The target is TIGR02444 family protein from Hahella.

Target sequence: MSDKWLTYVNENLFFAKLQLQWKDTSSTVAEKQCASRAALRFLQQAYVGFLNELAEQRRIKVKVETLADLEGQLEVESPEVISMKLAAAQSDSWLAQLLKQFGEISRPRKNETPQNENIIAATSAPYAMELAVMLESMQAFINEMREHSFEW

Starting nanobody, numbered sequentially along the chain: QVQLQESGGGLVQTGGSLRLSCKASGRTSSLRTVAWSRQAPGKQREFVASIRILIYITYYSGSVKGRFTVSRDNAKETVYLQMNDLKPEDSAVYYCAAINPYSKRDWVGDADYWGRGTQVTVSS

Every structure and every effect on binding described here is computed, not measured; plausible as they may be, they remain predictions.

## Candidate 1: p.Arg105Ser

This CDR3 mutation scores far below the starting design, which remains the running best. Arg105 of the binder rests against the target's His148, near the end of the contact surface. With serine, the model no longer places the nanobody confidently, so no replacement contact can be read. Serine is short and uncharged, and the loss of arginine's reach and charge probably matters, though one contact with His148 hardly accounts for so large a drop.

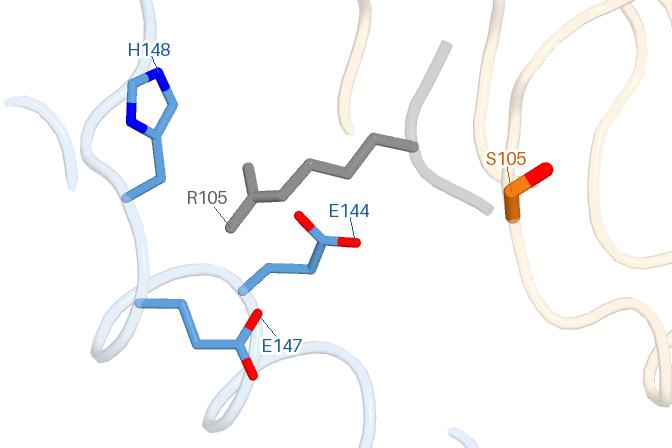
Close-up of p.Arg105Ser laid onto the earlier design's pose, with the old side chain gray, the new one orange and the target's Glu144, Glu147 and His148 blue. Dashes in these pictures mark polar contacts in a single prediction; the description keeps to bonds found in a majority of the models.

## Candidate 2: p.Ile57Thr

The predicted effect of this CDR2 mutation is strongly negative, and the running best is unchanged. Ile57 packs against Phe141, Glu144 and Met145 on a target helix. Once threonine replaces it, the predicted complex loses its confident placement. The likely reason is polarity: threonine is smaller and carries a hydroxyl, a poorer partner for Phe141 and Met145 than isoleucine's purely hydrophobic side chain.

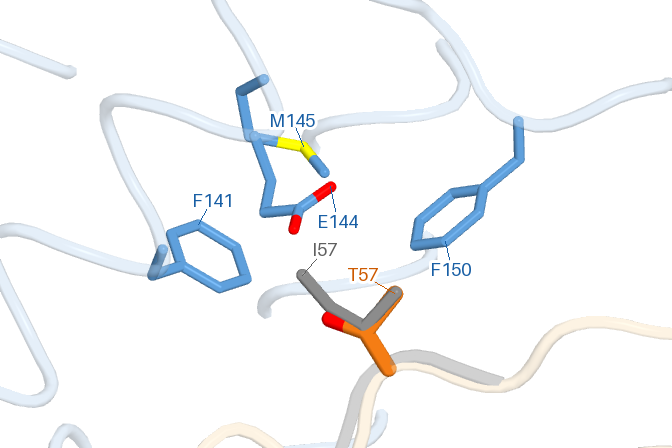
Close-up of p.Ile57Thr laid onto the earlier design's pose, with the target's Phe141, Glu144, Met145 and Phe150.

## Candidate 3: p.Arg105Leu

Back in CDR3, leucine at position 105 underperforms the running best in silico by a wide margin and is not carried forward. The arginine it replaces lies against the target's His148; the leucine version yields no pose the model trusts. Leucine is bulkier than serine but equally uncharged, so the missing positive charge is a plausible common thread between the two.

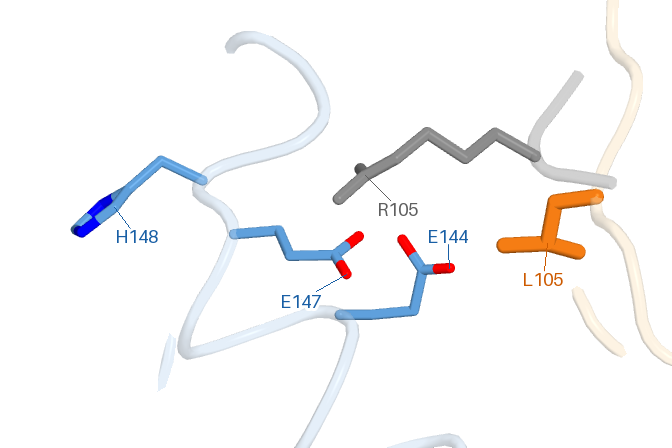
Close-up of p.Arg105Leu, with the target's Glu144, Glu147 and His148.

## Candidate 4: p.Tyr56Gln

Predicted binding is far weaker with this CDR2 mutation, so the running best stands. Tyr56 packs on the target's Leu86, Gln90, Asp92 and Ser93, and also hydrogen-bonds to Asp92. Glutamine leaves the model unsure how the two proteins meet. It can still form hydrogen bonds, but it has no aromatic ring, and that lost surface is the probable weakness.

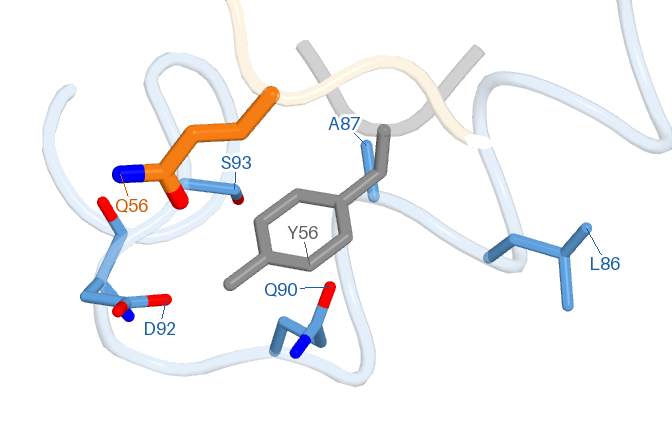
Close-up of p.Tyr56Gln, with the target's Leu86, Ala87, Gln90, Asp92 and Ser93.

## Candidate 5: p.Arg105Phe

Phenylalanine at position 105 is predicted to be very harmful, and the running best does not change. The comparison is again with Arg105 and its packing on the target's His148. Here too the predicted pose is not dependable. Phenylalanine offers a large aromatic surface, so bulk alone does not seem to substitute for arginine; like serine and leucine, it lacks the positive charge.

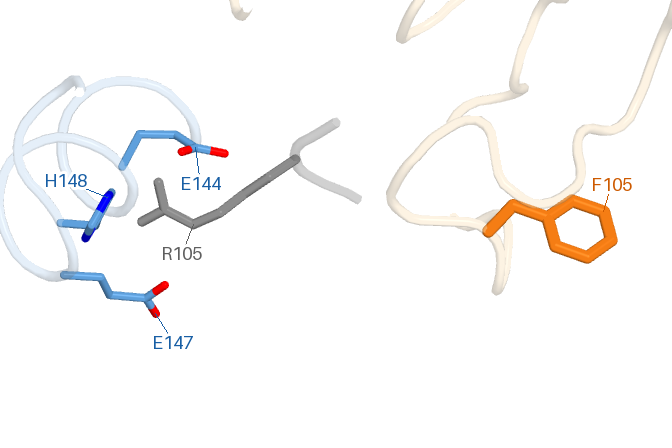
Close-up of p.Arg105Phe laid onto the earlier design's pose, with the target's Glu144, Glu147 and His148.

## Candidate 6: p.Tyr59Phe

This mutation, at the CDR2 tyrosine, scores far below the running best, which is kept. Tyr59 packs against the target's Glu151. Phenylalanine keeps the ring and removes only the hydroxyl, yet the model loses confidence in the complex. The hydroxyl may matter near an acidic residue, but no hydrogen bond from Tyr59 is seen in the running best, so the contacts do not explain the size of the effect.

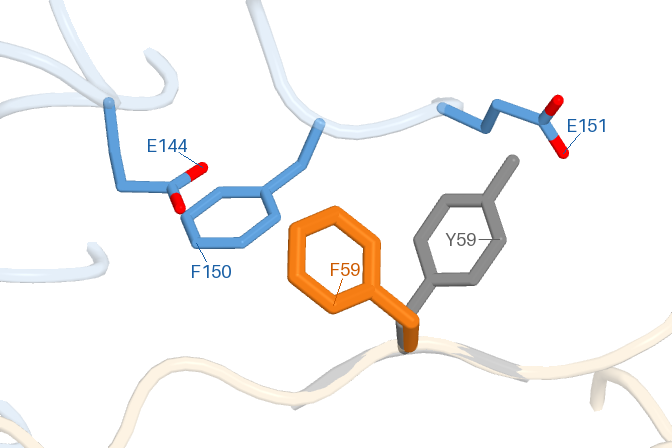
Close-up of p.Tyr59Phe laid onto the earlier design's pose, with the target's Glu144, Phe150 and Glu151.

## Candidate 7: p.Leu54Phe

The CDR2 mutation p.Leu54Phe outperforms the running best in silico by a plain margin and becomes the new running best. Leu54 packs on the target's Met129 and shares a backbone-to-backbone hydrogen bond with Trp94. Phenylalanine keeps both and adds packing on Asp92 and Val133. Its larger, aromatic side chain probably covers more of this mostly hydrophobic patch, while the backbone bond is undisturbed.

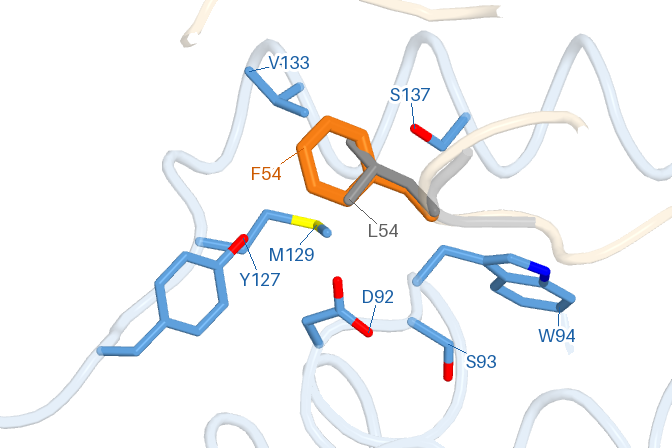
Close-up of p.Leu54Phe, with the target's Asp92, Ser93, Trp94, Tyr127, Met129, Val133 and Ser137.

## Candidate 8: p.Phe54Ile

Isoleucine at the same position is predicted to be very harmful, and the running best retains Phe54. That phenylalanine touches the target's Asp92, Met129 and Val133, with the backbone bond to Trp94 alongside. The isoleucine version has no reliable pose. Isoleucine is hydrophobic but smaller and not aromatic, which may cost contact; still, the starting leucine was tolerated, so size is not the whole story.

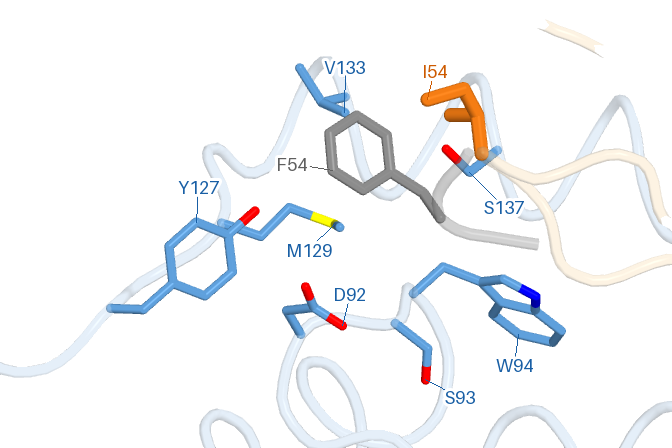
Close-up of p.Phe54Ile, with the target's Asp92, Ser93, Trp94, Tyr127, Met129, Val133 and Ser137.

## Candidate 9: p.Phe54Val

The predicted effect of valine here is strongly negative, and Phe54 stays in the running best. What is at stake is the same packing on the target's Asp92, Met129 and Val133. With valine, the model cannot settle the complex with confidence. Valine is smaller still than isoleucine, and the loss of hydrophobic surface is a reasonable explanation.

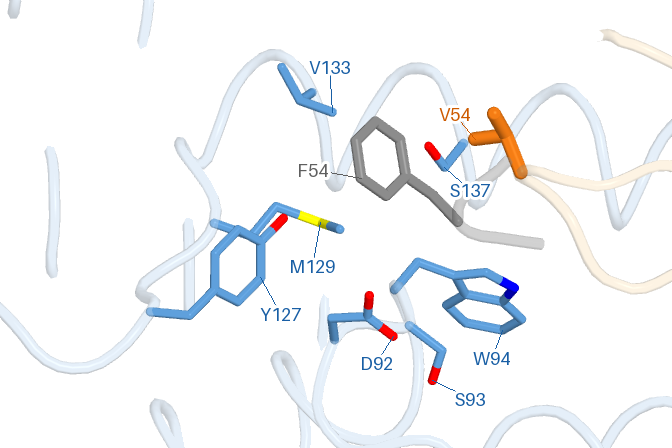
Close-up of p.Phe54Val, with the target's Asp92, Ser93, Trp94, Tyr127, Met129, Val133 and Ser137.

## Candidate 10: p.Arg32Thr

In CDR1, p.Arg32Thr underperforms the running best in silico by a wide margin and is dropped. Arg32 forms a salt bridge with the target's Glu136. Thr32 makes no lasting contact with the target, and the binder's Tyr102 loses its hydrogen bond to Ser137. Tyr59 gains packing on Glu144, evidently too little to compensate. Threonine has no charge to pair with Glu136, the likeliest cause.

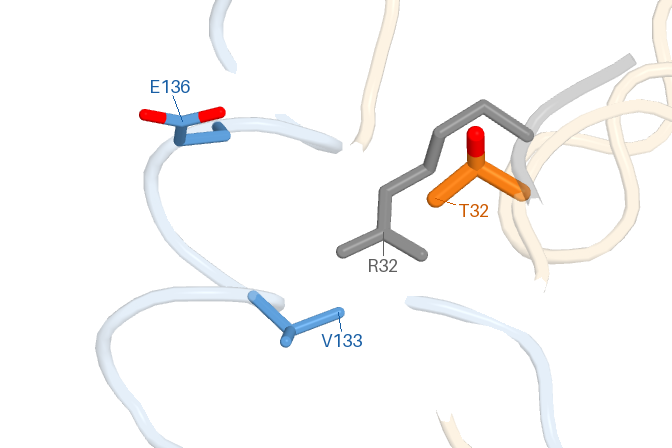
Close-up of p.Arg32Thr, with the target's Val133 and Glu136.

## Candidate 11: p.Tyr102Lys

Predicted binding is weaker with this CDR3 mutation, by a plain margin, and the running best is retained. Tyr102 packs on the target's Glu136, Ser137 and Ala140 and hydrogen-bonds to Ser137. Lys102 holds no stable contact with the target. A positive charge near Glu136 looks attractive on paper, but it apparently does not replace the tyrosine's aromatic surface.

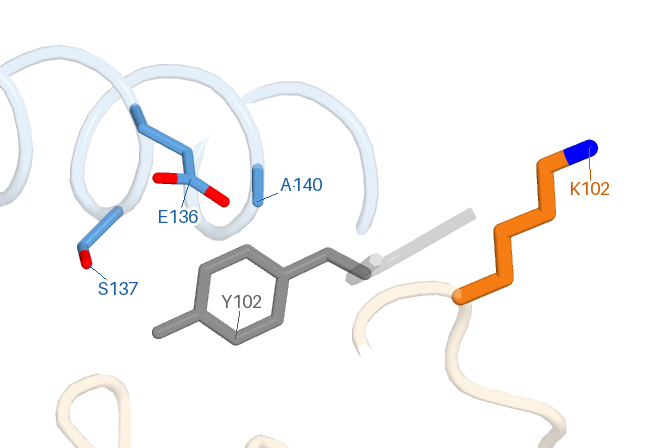
Close-up of p.Tyr102Lys, with the target's Glu136, Ser137 and Ala140.

## Candidate 12: p.Phe54Gln

Glutamine at position 54 scores far below the running best, which goes on unaltered. Phe54 packs on the target's Asp92, Met129 and Val133; its polar replacement leaves no trustworthy pose to inspect. Glutamine is a poor match for Met129 and Val133, since a polar side chain gains little from being pressed against hydrophobic ones.

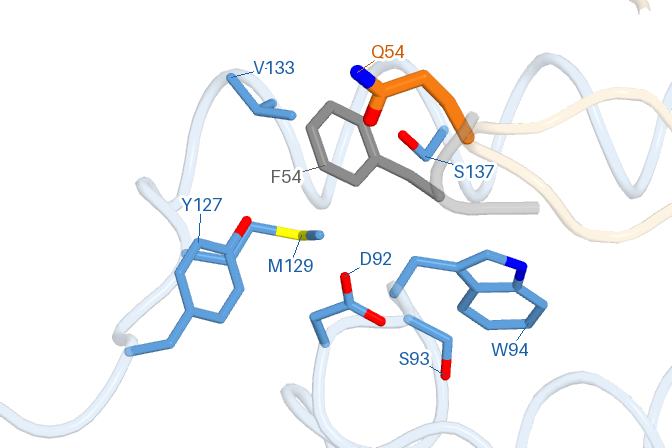
Close-up of p.Phe54Gln, with the target's Asp92, Ser93, Trp94, Tyr127, Met129, Val133 and Ser137.

## Candidate 13: p.Arg32Phe

This CDR1 mutation is predicted to be very harmful, so Arg32 remains in the running best. The salt bridge to the target's Glu136 disappears, and Phe32 finds no steady contact of its own. Tyr102 loses its hydrogen bond to Ser137 and its packing on Ser137 and Ala140, while Tyr59 gains packing on Glu144. As with threonine, the absent charge opposite Glu136 is the probable cause.

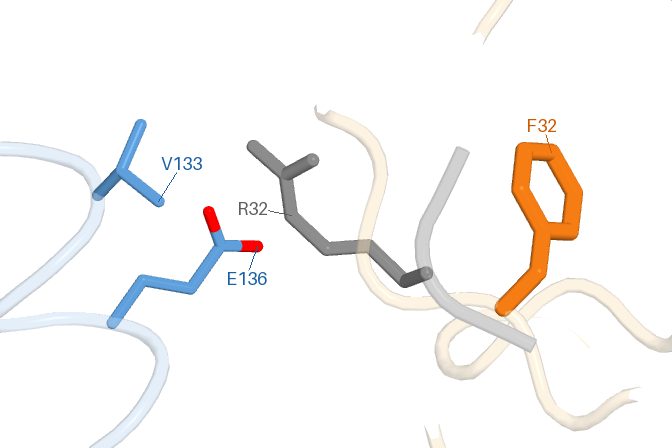
Close-up of p.Arg32Phe, with the target's Val133 and Glu136.

## Candidate 14: p.Tyr102Arg

Arginine at position 102 scores below the running best, a plain loss rather than a large one, and is set aside. Tyr102's packing on the target's Glu136, Ser137 and Ala140 and its bond to Ser137 shrink to a faint touch on Glu136. Like lysine, arginine brings a charge suited to Glu136 but not the aromatic ring, which seems to be worth more here.

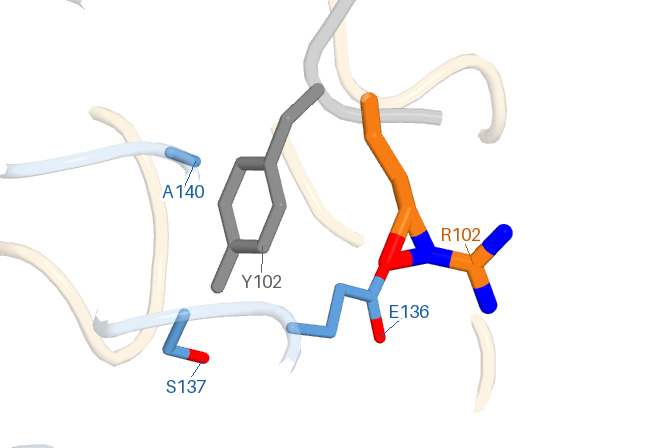
Close-up of p.Tyr102Arg, with the target's Glu136, Ser137 and Ala140.

## Candidate 15: p.Tyr56Arg

The predicted effect of this CDR2 mutation is strongly negative, and the running best holds. Tyr56 now packs on the target's Gln90, Asp92 and Ser93 and keeps its hydrogen bond to Asp92. Arginine could in principle pair with Asp92, yet the model gives no dependable pose. Arginine and glutamine both lack the aromatic ring, a likely shared fault.

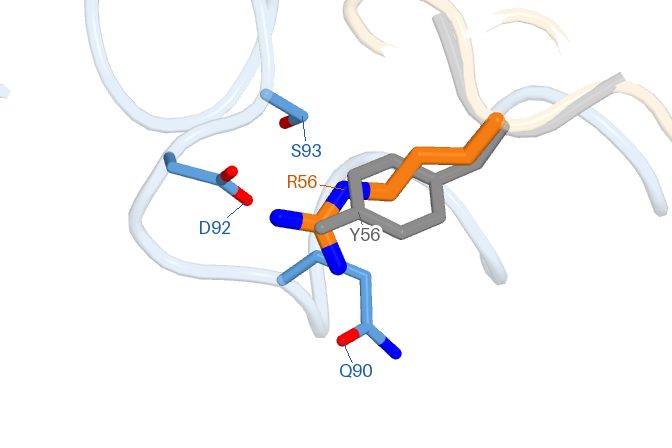
Close-up of p.Tyr56Arg laid onto the earlier design's pose, with the target's Gln90, Asp92 and Ser93.

## Candidate 16: p.Arg52Trp

In CDR2, p.Arg52Trp outperforms the running best in silico by a wide margin and takes its place. Arg52 forms a salt bridge with the target's Glu144. Trp52 gives that up but packs on Ala140 and Glu144, while the binder's Lys104 forms a salt bridge with Glu144 and Tyr59 packs on it. Ile57 loses Met145. Plausibly, the large aromatic side chain adds surface while Lys104 keeps Glu144's charge paired.

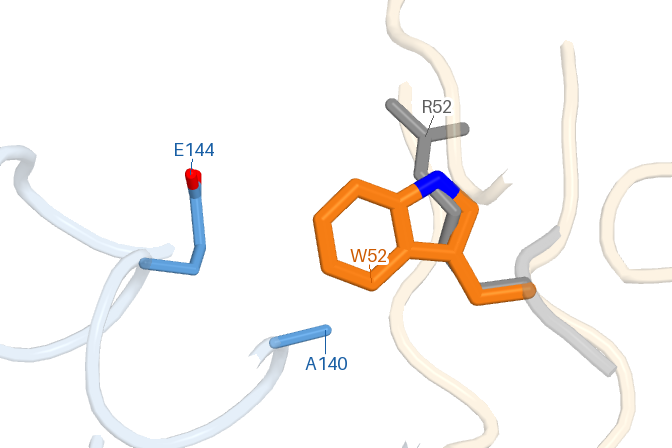
Close-up of p.Arg52Trp, with the target's Ala140 and Glu144.

## Candidate 17: p.Phe54Gly

Glycine at position 54 is predicted to be very harmful, and the running best keeps its phenylalanine. Phe54's packing on the target's Asp92, Met129 and Val133 has nothing to replace it, as glycine has no side chain beyond a hydrogen. The model finds no confident arrangement, and the missing hydrophobic surface is the simplest explanation.

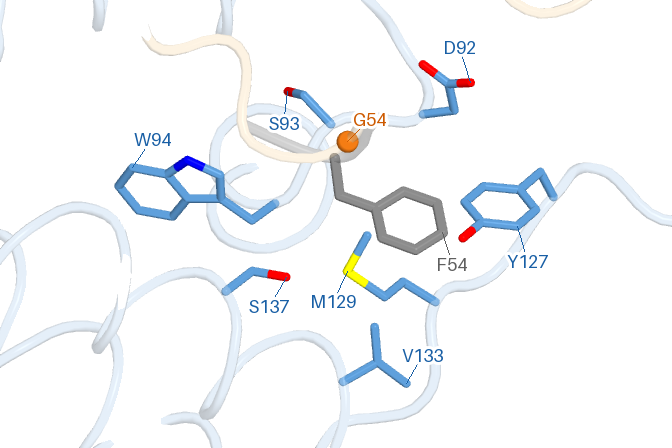
Close-up of p.Phe54Gly, with the target's Asp92, Ser93, Trp94, Tyr127, Met129, Val133 and Ser137.

## The overall best

The best design overall is the starting nanobody with p.Leu54Phe/p.Arg52Trp, and it is predicted to be far better than the start.

Final design: QVQLQESGGGLVQTGGSLRLSCKASGRTSSLRTVAWSRQAPGKQREFVASIWIFIYITYYSGSVKGRFTVSRDNAKETVYLQMNDLKPEDSAVYYCAAINPYSKRDWVGDADYWGRGTQVTVSS

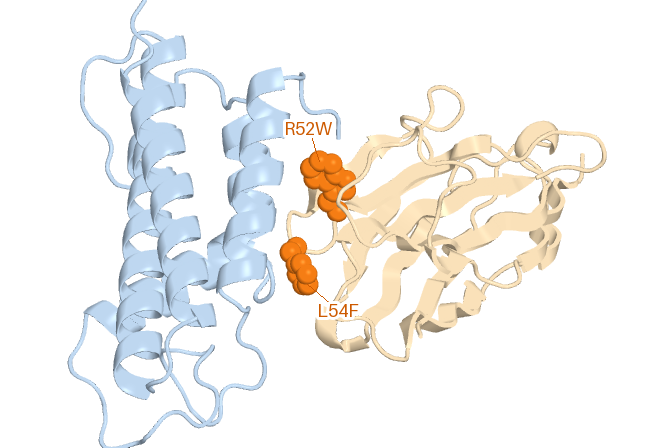
The whole final complex, with the target pale blue, the binder pale orange and the side chains that differ from the start as orange spheres.

## What this target wants from a binder

The predictions favor a broad aromatic and hydrophobic CDR2 with charges placed at a few acidic points. At position 54, phenylalanine is preferred over leucine, against Met129 and Val133; isoleucine, valine, glutamine and glycine are best avoided. Position 52 favors tryptophan over arginine, at least with Lys104 available to pair with Glu144. Position 57 needs a hydrophobic side chain facing Phe141, and threonine does not serve.

Tyrosine is favored at 56, beside Asp92, and at 102, beside Glu136 and Ser137. Neither position accepts the positively charged replacements tried, despite the acidic neighbors. Tyr59 should also stay, although the cost of losing its hydroxyl was seen only in the starting design; in the final one it hydrogen-bonds to Glu144.

Arginine is favored at 32, where it pairs with Glu136. Arg105 is worth keeping too, since serine, leucine and phenylalanine all fail in the predictions, but the reason is less certain: its only contact at the start is His148, and the final interface shows none for it.